How does a protein loop hold on to a surface that mixes oily side chains, charges and exposed backbone? Any polar group it strips of water needs a new partner, and the nonpolar parts need a matching shape. A nanobody faces that problem on the strands and helices of an eL8/eL30/eS12/Gadd45 ribosomal domain-containing protein from Ligilactobacillus pobuzihii.

Target sequence: MRARKVITGTDTVLKQVRARQVVLVFVANNCAENTRKRFNDKCRSYDISLSQVYSEREISTAIGQKRSVIAVTDKGFGRKMLELLST

Starting nanobody: QVQLVESGGGLVQAGGSLRLSCAASGLTSDLKGMGWFRQAPGKEREFVAAINYYGITDYADSVKGRFTISRDNSKNTQYLQMNSLKPEDTAVYYCAATLVDYTRDDELFIYWGQGTQVTVSS

Modelled complex:
């Protein structure tokens, strides 16, 4: 069974942040302000790393699915995501 | 293609103060945060403080209330004001920069300075 490296979906990602089961969250920079603030507050509270630099299109292209909120469970994969998304 | 240069380290008596500076140069437009880590001999490198592009700060519990991080956007420079210094603050202090909006994880800081020694004598 392959290890799951990407968690998607706003509610699912929030649950995993509270459980401290993810290492880096990406929230699209064009998400609604209340969603961005909610993740900002929760990631800080649970000491989970957060990026809000990239658009939904950029995130979706990187993972091959249309998503505005994702999280990664592996630091190596998180660094690869950041490399792919960097210009 | 970002270079970080620390300054301001030195020897100080317990209870004293130091101000560290870190200047960033090069292709800095993608940076989203800057911060400080420290490493004492024989210990793991630890997070000290960070400030993100919006000016939001984060501090390790061991330095809260004593250290203040700030950023001067016009100079691409961050500062760490260290007050009420204790011998346990003795370490090499590293300036670091990141592409993410919030992290304490040194593996997510991708640019690093050479380090500056801070020694606090009792």
């Amino acid at each position: 069974m392959r290890a799951r490296k990407v968690i998607t979906g706003t509610d699912t990602v929030l649950k995993q942040v509270r459980a401290r089961q993810v290492v880096l969250v990406f929230v699209a920079n064009n998400c609604a302000e209340n969603t961005r603030k909610r993740f900002n507050d929760k990631c800080r509270s649970y000491d989970i790393s957060l990026s809000q630099v990239y658009s939904e299109r950029e995130i979706s292209t990187a993972i091959g699915q249309k998503r505005s909120v994702i999280a990664v469970t592996d630091k190596g994969f998180g660094r690869k995501m950041l490399e792919l998304l960097s210009t | 293609q970002v270079q970080l240069v620390e300054s301001g380290g030195g020897l100080v008596q317990a209870g004293g103060s130091l101000r560290l500076s870190c200047a960033a140069s090069g292709l800095t437009s993608d940076l989203k945060g800057m911060g400080w880590f420290r490493q004492a001999p024989g210990k793991e490198r630890e997070f000290v403080a960070a400030i993100n592009y919006y000016g939001i700060t984060d501090y390790a519990d061991s330095v809260k209330g004593r250290f203040t991080i700030s950023r001067d956007n016009s100079k691409n420079t961050q500062y760490l004001q260290m007050n009420s210094l204790k011998p346990e603050d003795t370490a090499v202090y590293y300036c670091a920069a990141t592409l993410v909006d919030y992290t304490r994880d040194d593996e997510l800081f991708i640019y690093w300075g050479q380090g500056t020694q801070v020694t606090v004598s009792s």

All structures and binding effects here are computed, not measured. Residues are numbered sequentially along each chain, without an antibody scheme. Each design edits the baseline, the best nanobody so far.

## Filling out position 108

What happens on changing leucine 108 to phenylalanine in CDR3, the third binding loop? Computed binding goes up sharply, and the edit joins the baseline. Leucine only grazes the target's Leu24, Ser49, Arg79 and Leu82. The ring rests against all of these, plus Val23, Lys75 and Gly78, probably filling space that leucine leaves open. Nearby, the binder's Glu107 and Ile110 gain contact with Lys75 and Arg79, respectively.

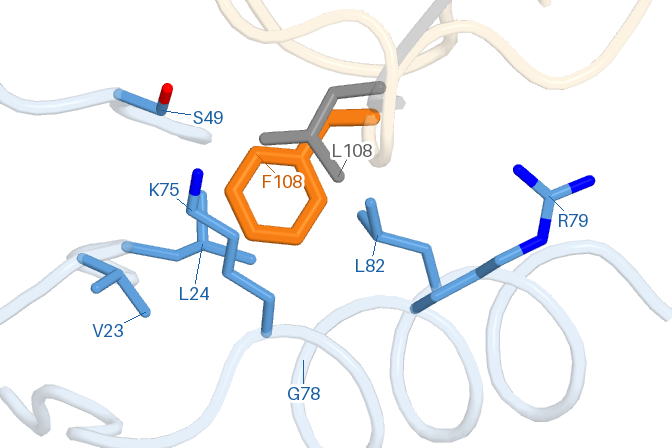
Leucine 108 (gray) to phenylalanine (orange), with target residues in blue, including Leu24, Lys75 and Arg79. Throughout, dashed lines are the polar contacts of just the one model drawn; the discussion ignores those that don't recur across predictions.

## A charge at 102

Can we change tyrosine 102 to lysine in CDR3? Computed binding falls steeply. Tyrosine lies against the target's Arg44, Asp47 and Ile48 and hydrogen-bonds to Asp47. Lysine retains only the backbone bond to target Leu50, so a positive charge apparently cannot replace the ring and its hydroxyl.

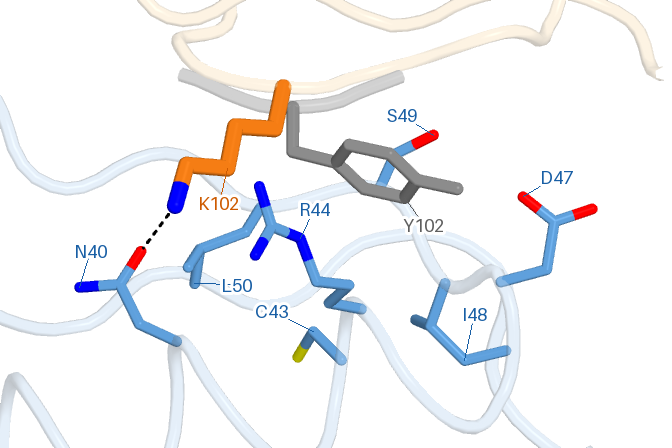
Tyrosine 102 to lysine, with target Arg44, Asp47, Ile48 and Leu50.

## Proline in CDR2

What about isoleucine 56 to proline? Computed binding holds level, and isoleucine stays. Proline sits more closely against the target's Arg44, but the binder's Thr57 loses its backbone hydrogen bond to that residue. The effects may cancel.

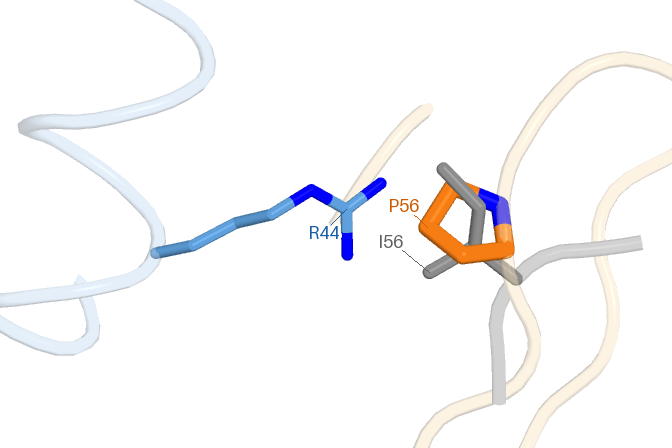
Isoleucine 56 to proline, beside target Arg44.

## A ring at 103

How does CDR3 take threonine 103 to tyrosine? Computed binding goes far down. Threonine touches and hydrogen-bonds to the target's Ser49, whereas the tyrosine design cannot be placed reliably on the target. The ring may simply be too bulky.

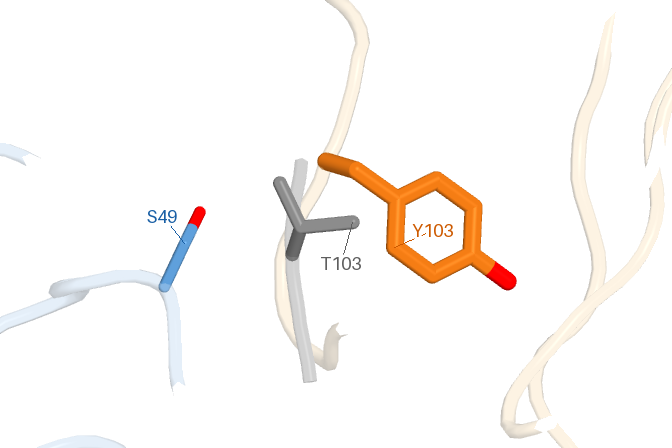
Threonine 103 to tyrosine, with target Ser49.

## An aromatic at 101

What comes of aspartate 101 to phenylalanine in CDR3? The result is a large drop in computed binding. The backbone bond to the target's Leu50 survives, and the ring meets Asn40 and Leu50, but the hydrogen bond to the backbone of target Gln52 disappears. Added surface seems a poor substitute for that polar link.

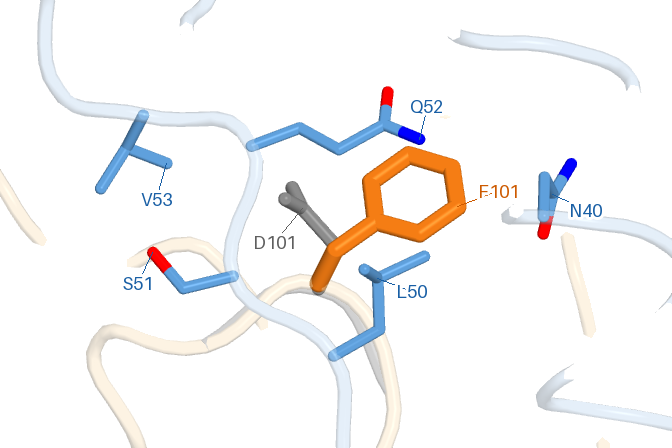
Aspartate 101 to phenylalanine, near target Asn40, Leu50 and Gln52.

## An extra carbon at 100

Does valine 100 to leucine matter? Computed binding goes up, and this CDR3 edit is kept. Valine touches the target's Ser51 and Leu82; leucine trades Ser51 for Leu24, plausibly a better hydrophobic match. The gain comes even though the binder's Phe108 loses contact with target Val23 and Leu82, and its Ile110 with Arg79.

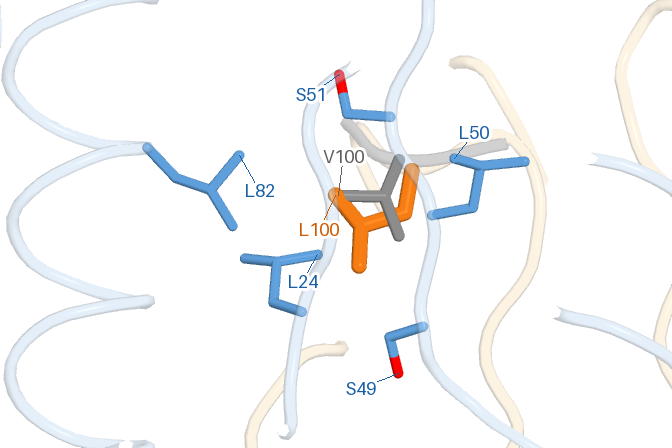
Valine 100 to leucine, with target Leu24, Ser51 and Leu82.

## Glycine at 99

What if CDR3 sheds a side chain, with leucine 99 to glycine? Down goes computed binding. Leucine skims the target's Val53, Tyr54 and Ser86, while glycine only brushes Val53. Those light contacts may add up, or glycine may loosen the loop.

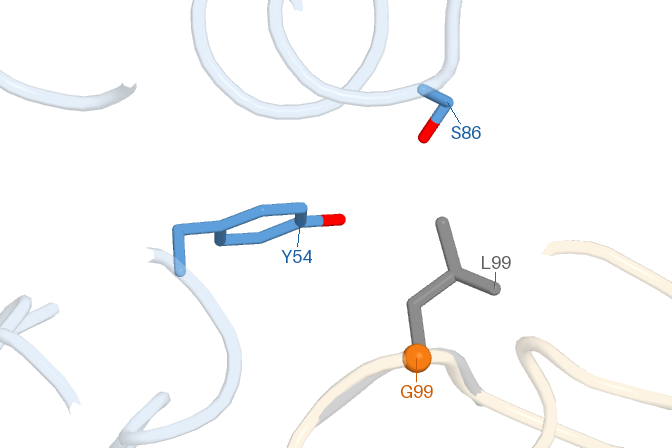
Leucine 99 to glycine, with target Tyr54 and Ser86.

## A polar ring at 108

How does phenylalanine 108 to histidine fare? Computed binding drops heavily. Histidine hydrogen-bonds to the target's Ser49 and touches Leu82, but gives up Leu24, Lys75, Gly78 and Arg79. The new bond apparently cannot repay the loss of a broad nonpolar fit.

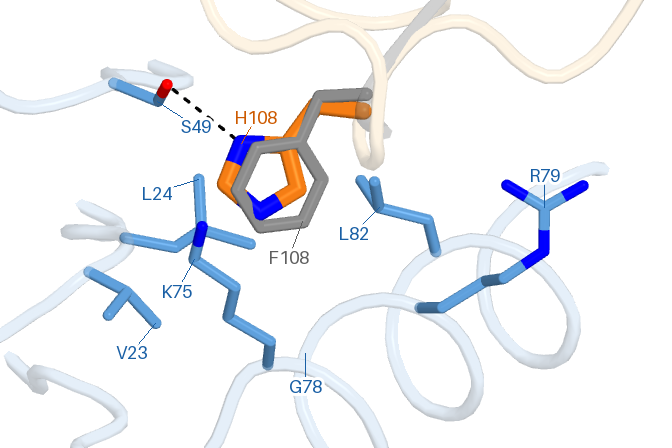
Phenylalanine 108 to histidine, among target Leu24, Ser49, Gly78 and Leu82.

## A longer chain at 100

What does leucine 100 to methionine do? It sends computed binding far down. Methionine keeps the target's Leu24 and Leu82 and adds Ser49, Leu50 and Ser51, while the binder's Phe108 swaps target Gly78 for Leu82. The extra contacts may reflect crowding that displaces the ring.

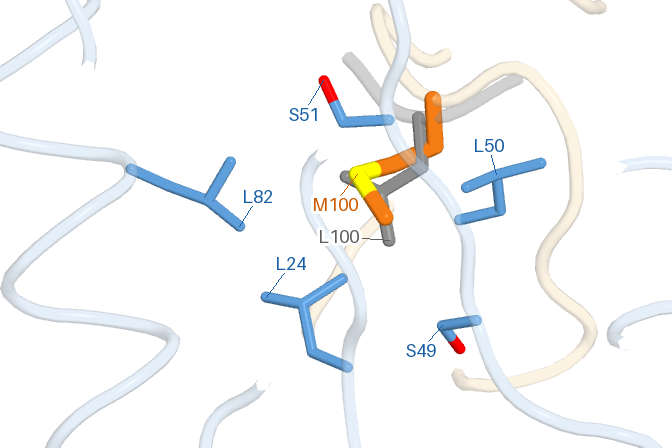
Leucine 100 to methionine, with target Leu24, Ser49, Leu50, Ser51 and Leu82.

## A longer acid in CDR1

Does aspartate 30 to glutamate register? Computed binding is essentially unchanged, so aspartate remains. Its faint contact with the target's Ser86 gives way to no lasting contact, suggesting a peripheral position.

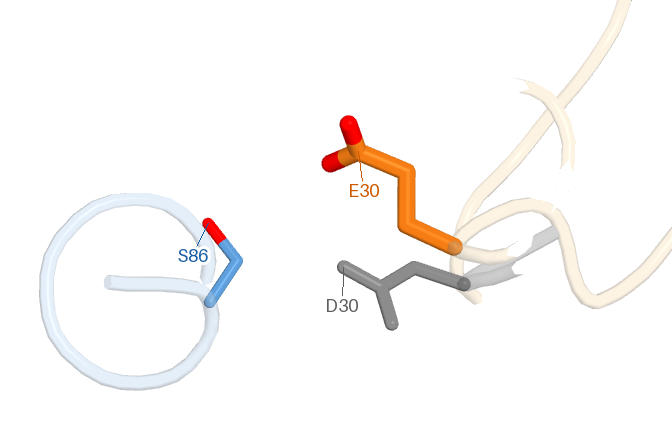
Aspartate 30 to glutamate, with target Ser86.

## A branched residue at 104

What follows from arginine 104 to valine in CDR3? Computed binding goes down. Valine settles against the target's Asp47, which arginine hardly reaches, and the binder's Asp58 gains a salt bridge to target Arg44. Losing a positive charge near Asp47 may outweigh both, since charges attract without touching.

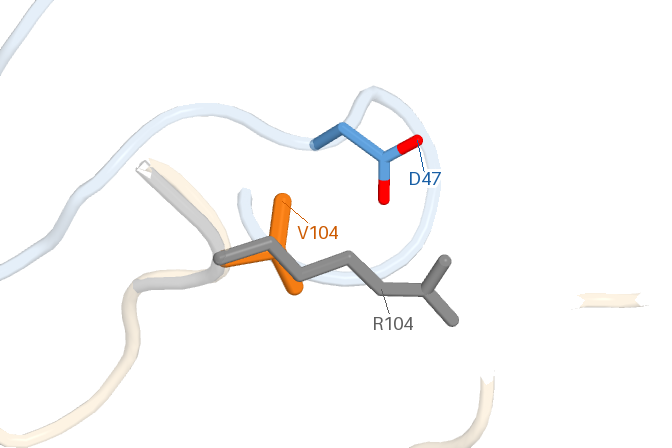
Arginine 104 to valine, beside target Asp47.

## Another base in CDR1

Does lysine 32 to arginine make a difference? Computed binding rises, and arginine enters the baseline. Both side chains lean on the target's Val53, so the contacts do not explain the gain.

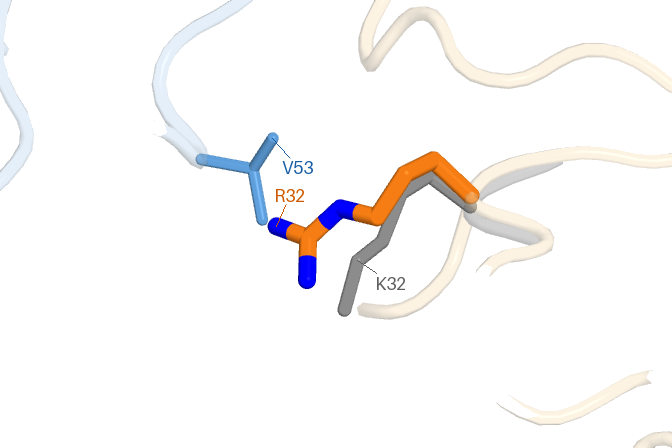
Lysine 32 to arginine, beside target Val53.

## An acid in CDR2

How about asparagine 52 to aspartate? Computed binding stays about the same, and the edit is not kept. Asparagine has no steady partner, while aspartate forms a salt bridge with the target's Arg44. The cost of shedding water, or lost packing between the binder's Glu107 and target Lys75, may offset it.

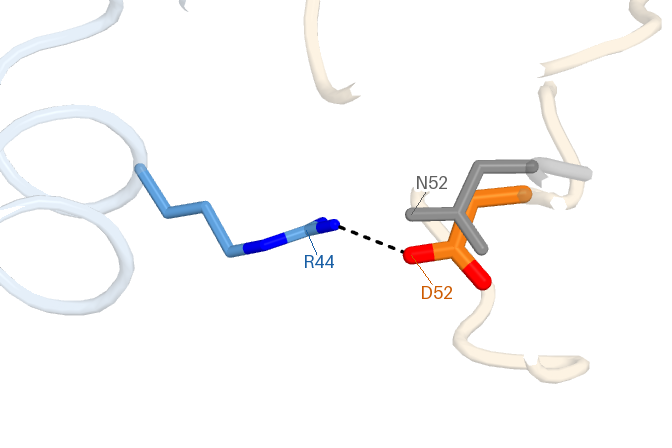
Asparagine 52 to aspartate, with target Arg44.

## A ring at 104

Where does arginine 104 to tyrosine lead? Computed binding goes down sharply. Tyrosine makes firmer contact with the target's Asp47 than arginine does but, like valine, removes the charge. That may be their shared problem, though the contacts leave tyrosine's larger penalty unexplained.

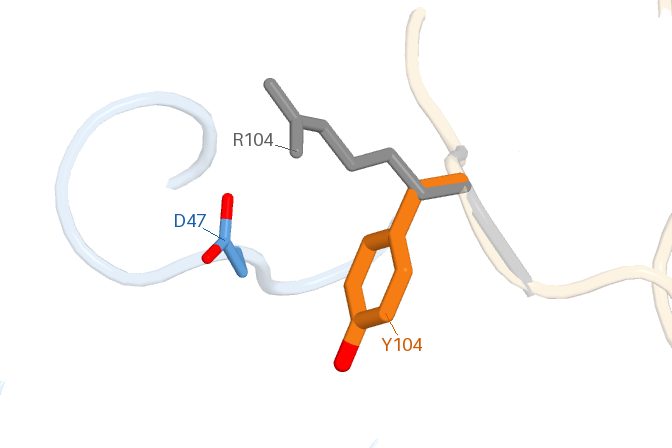
Arginine 104 to tyrosine, beside target Asp47.

## A shorter acid at 107

Is CDR3 sensitive to glutamate 107 to aspartate? Computed binding hardly moves, and glutamate stays. Either acid forms salt bridges with the target's Lys75 and Arg79, suggesting that charge matters more here than length.

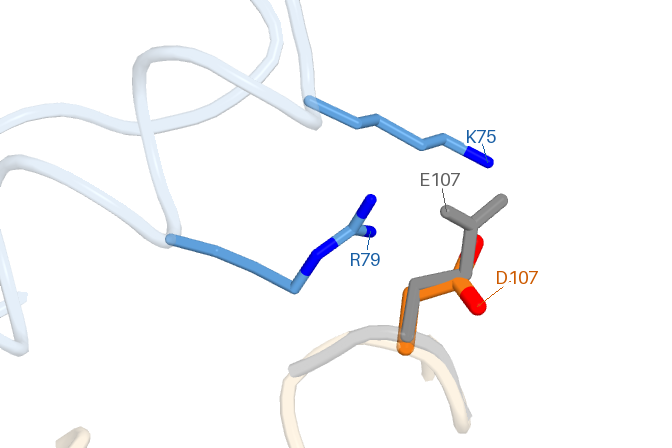
Glutamate 107 to aspartate, with target Lys75 and Arg79.

## A compact residue at 108

What is the effect of phenylalanine 108 to valine? Computed binding plunges. Valine reaches only the target's Leu82, leaving the ring's patch uncovered, and the binder's Glu107 loses its salt bridge to target Lys75. Hydrophobicity without size seems insufficient.

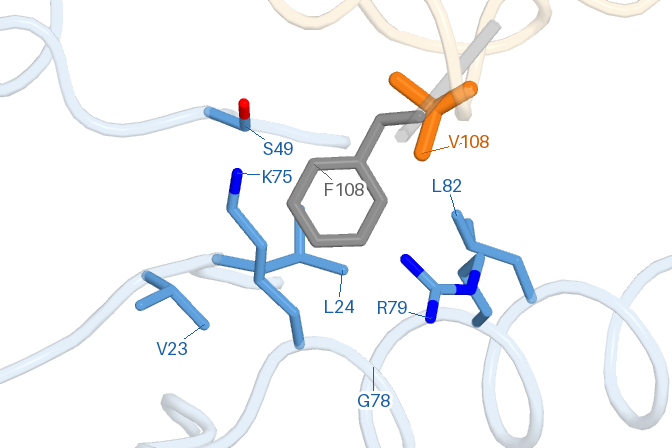
Phenylalanine 108 to valine, among target Leu24, Lys75, Arg79 and Leu82.

## Glycine at 100

And leucine 100 to glycine? Computed binding falls a long way. Firm contact with the target's Leu24 and Leu82 gives way to glancing contact with Leu50, Ser51 and Leu82, and the binder's Glu107 loses its salt bridges. An unfilled gap and a shifted loop are likely causes.

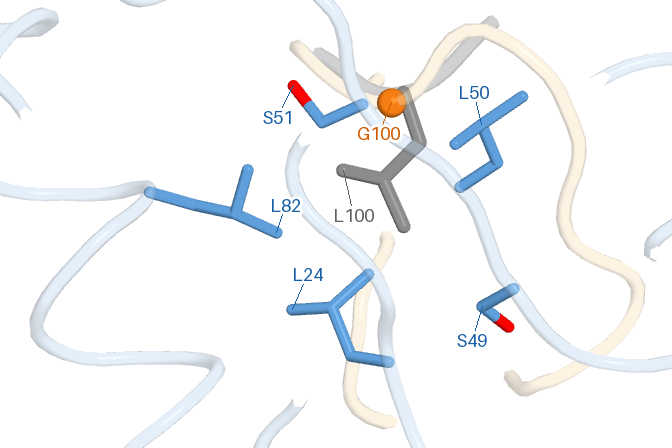
Leucine 100 to glycine, with target Leu24, Leu50, Ser51 and Leu82.

## What the target wants

The best design combines leucine 108 to phenylalanine, valine 100 to leucine and lysine 32 to arginine. Its computed binding is far above the start, and its interface is confidently predicted.

Final sequence: QVQLVESGGGLVQAGGSLRLSCAASGLTSDLRGMGWFRQAPGKEREFVAAINYYGITDYADSVKGRFTISRDNSKNTQYLQMNSLKPEDTAVYYCAATLLDYTRDDEFFIYWGQGTQVTVSS

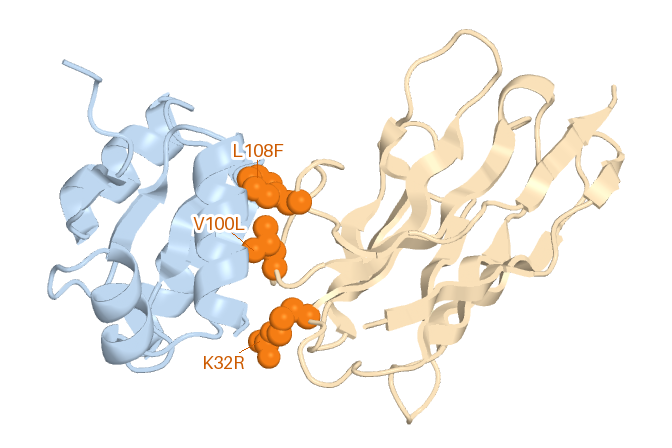
The final complex, with the target pale blue, the binder pale orange and side chains that differ from the start as orange spheres.

The predictions favor an interface carried by CDR3, with closely fitted hydrophobic side chains. Binder position 108 prefers a large nonpolar ring against the target's Leu24, Ser49, Lys75, Gly78 and Arg79. Position 100 prefers leucine, against target Leu24 and Leu82, over the shorter and longer alternatives tried.

They also favor keeping the polar pairings: the binder's Asp101, Tyr102 and Thr103 hydrogen-bond to the target's Gln52 backbone, Asp47 and Ser49, respectively, and the first two pair their backbones with target Leu50. Binder acids at 105 and 107 face the basic helix, and arginine does best among the residues tried at 32 and 104.

The models argue against glycine at 99 or 100, a small or polar residue at 108, lysine at 102, and aromatic rings at 101, 103 or 104. An added contact or salt bridge does not by itself raise computed binding.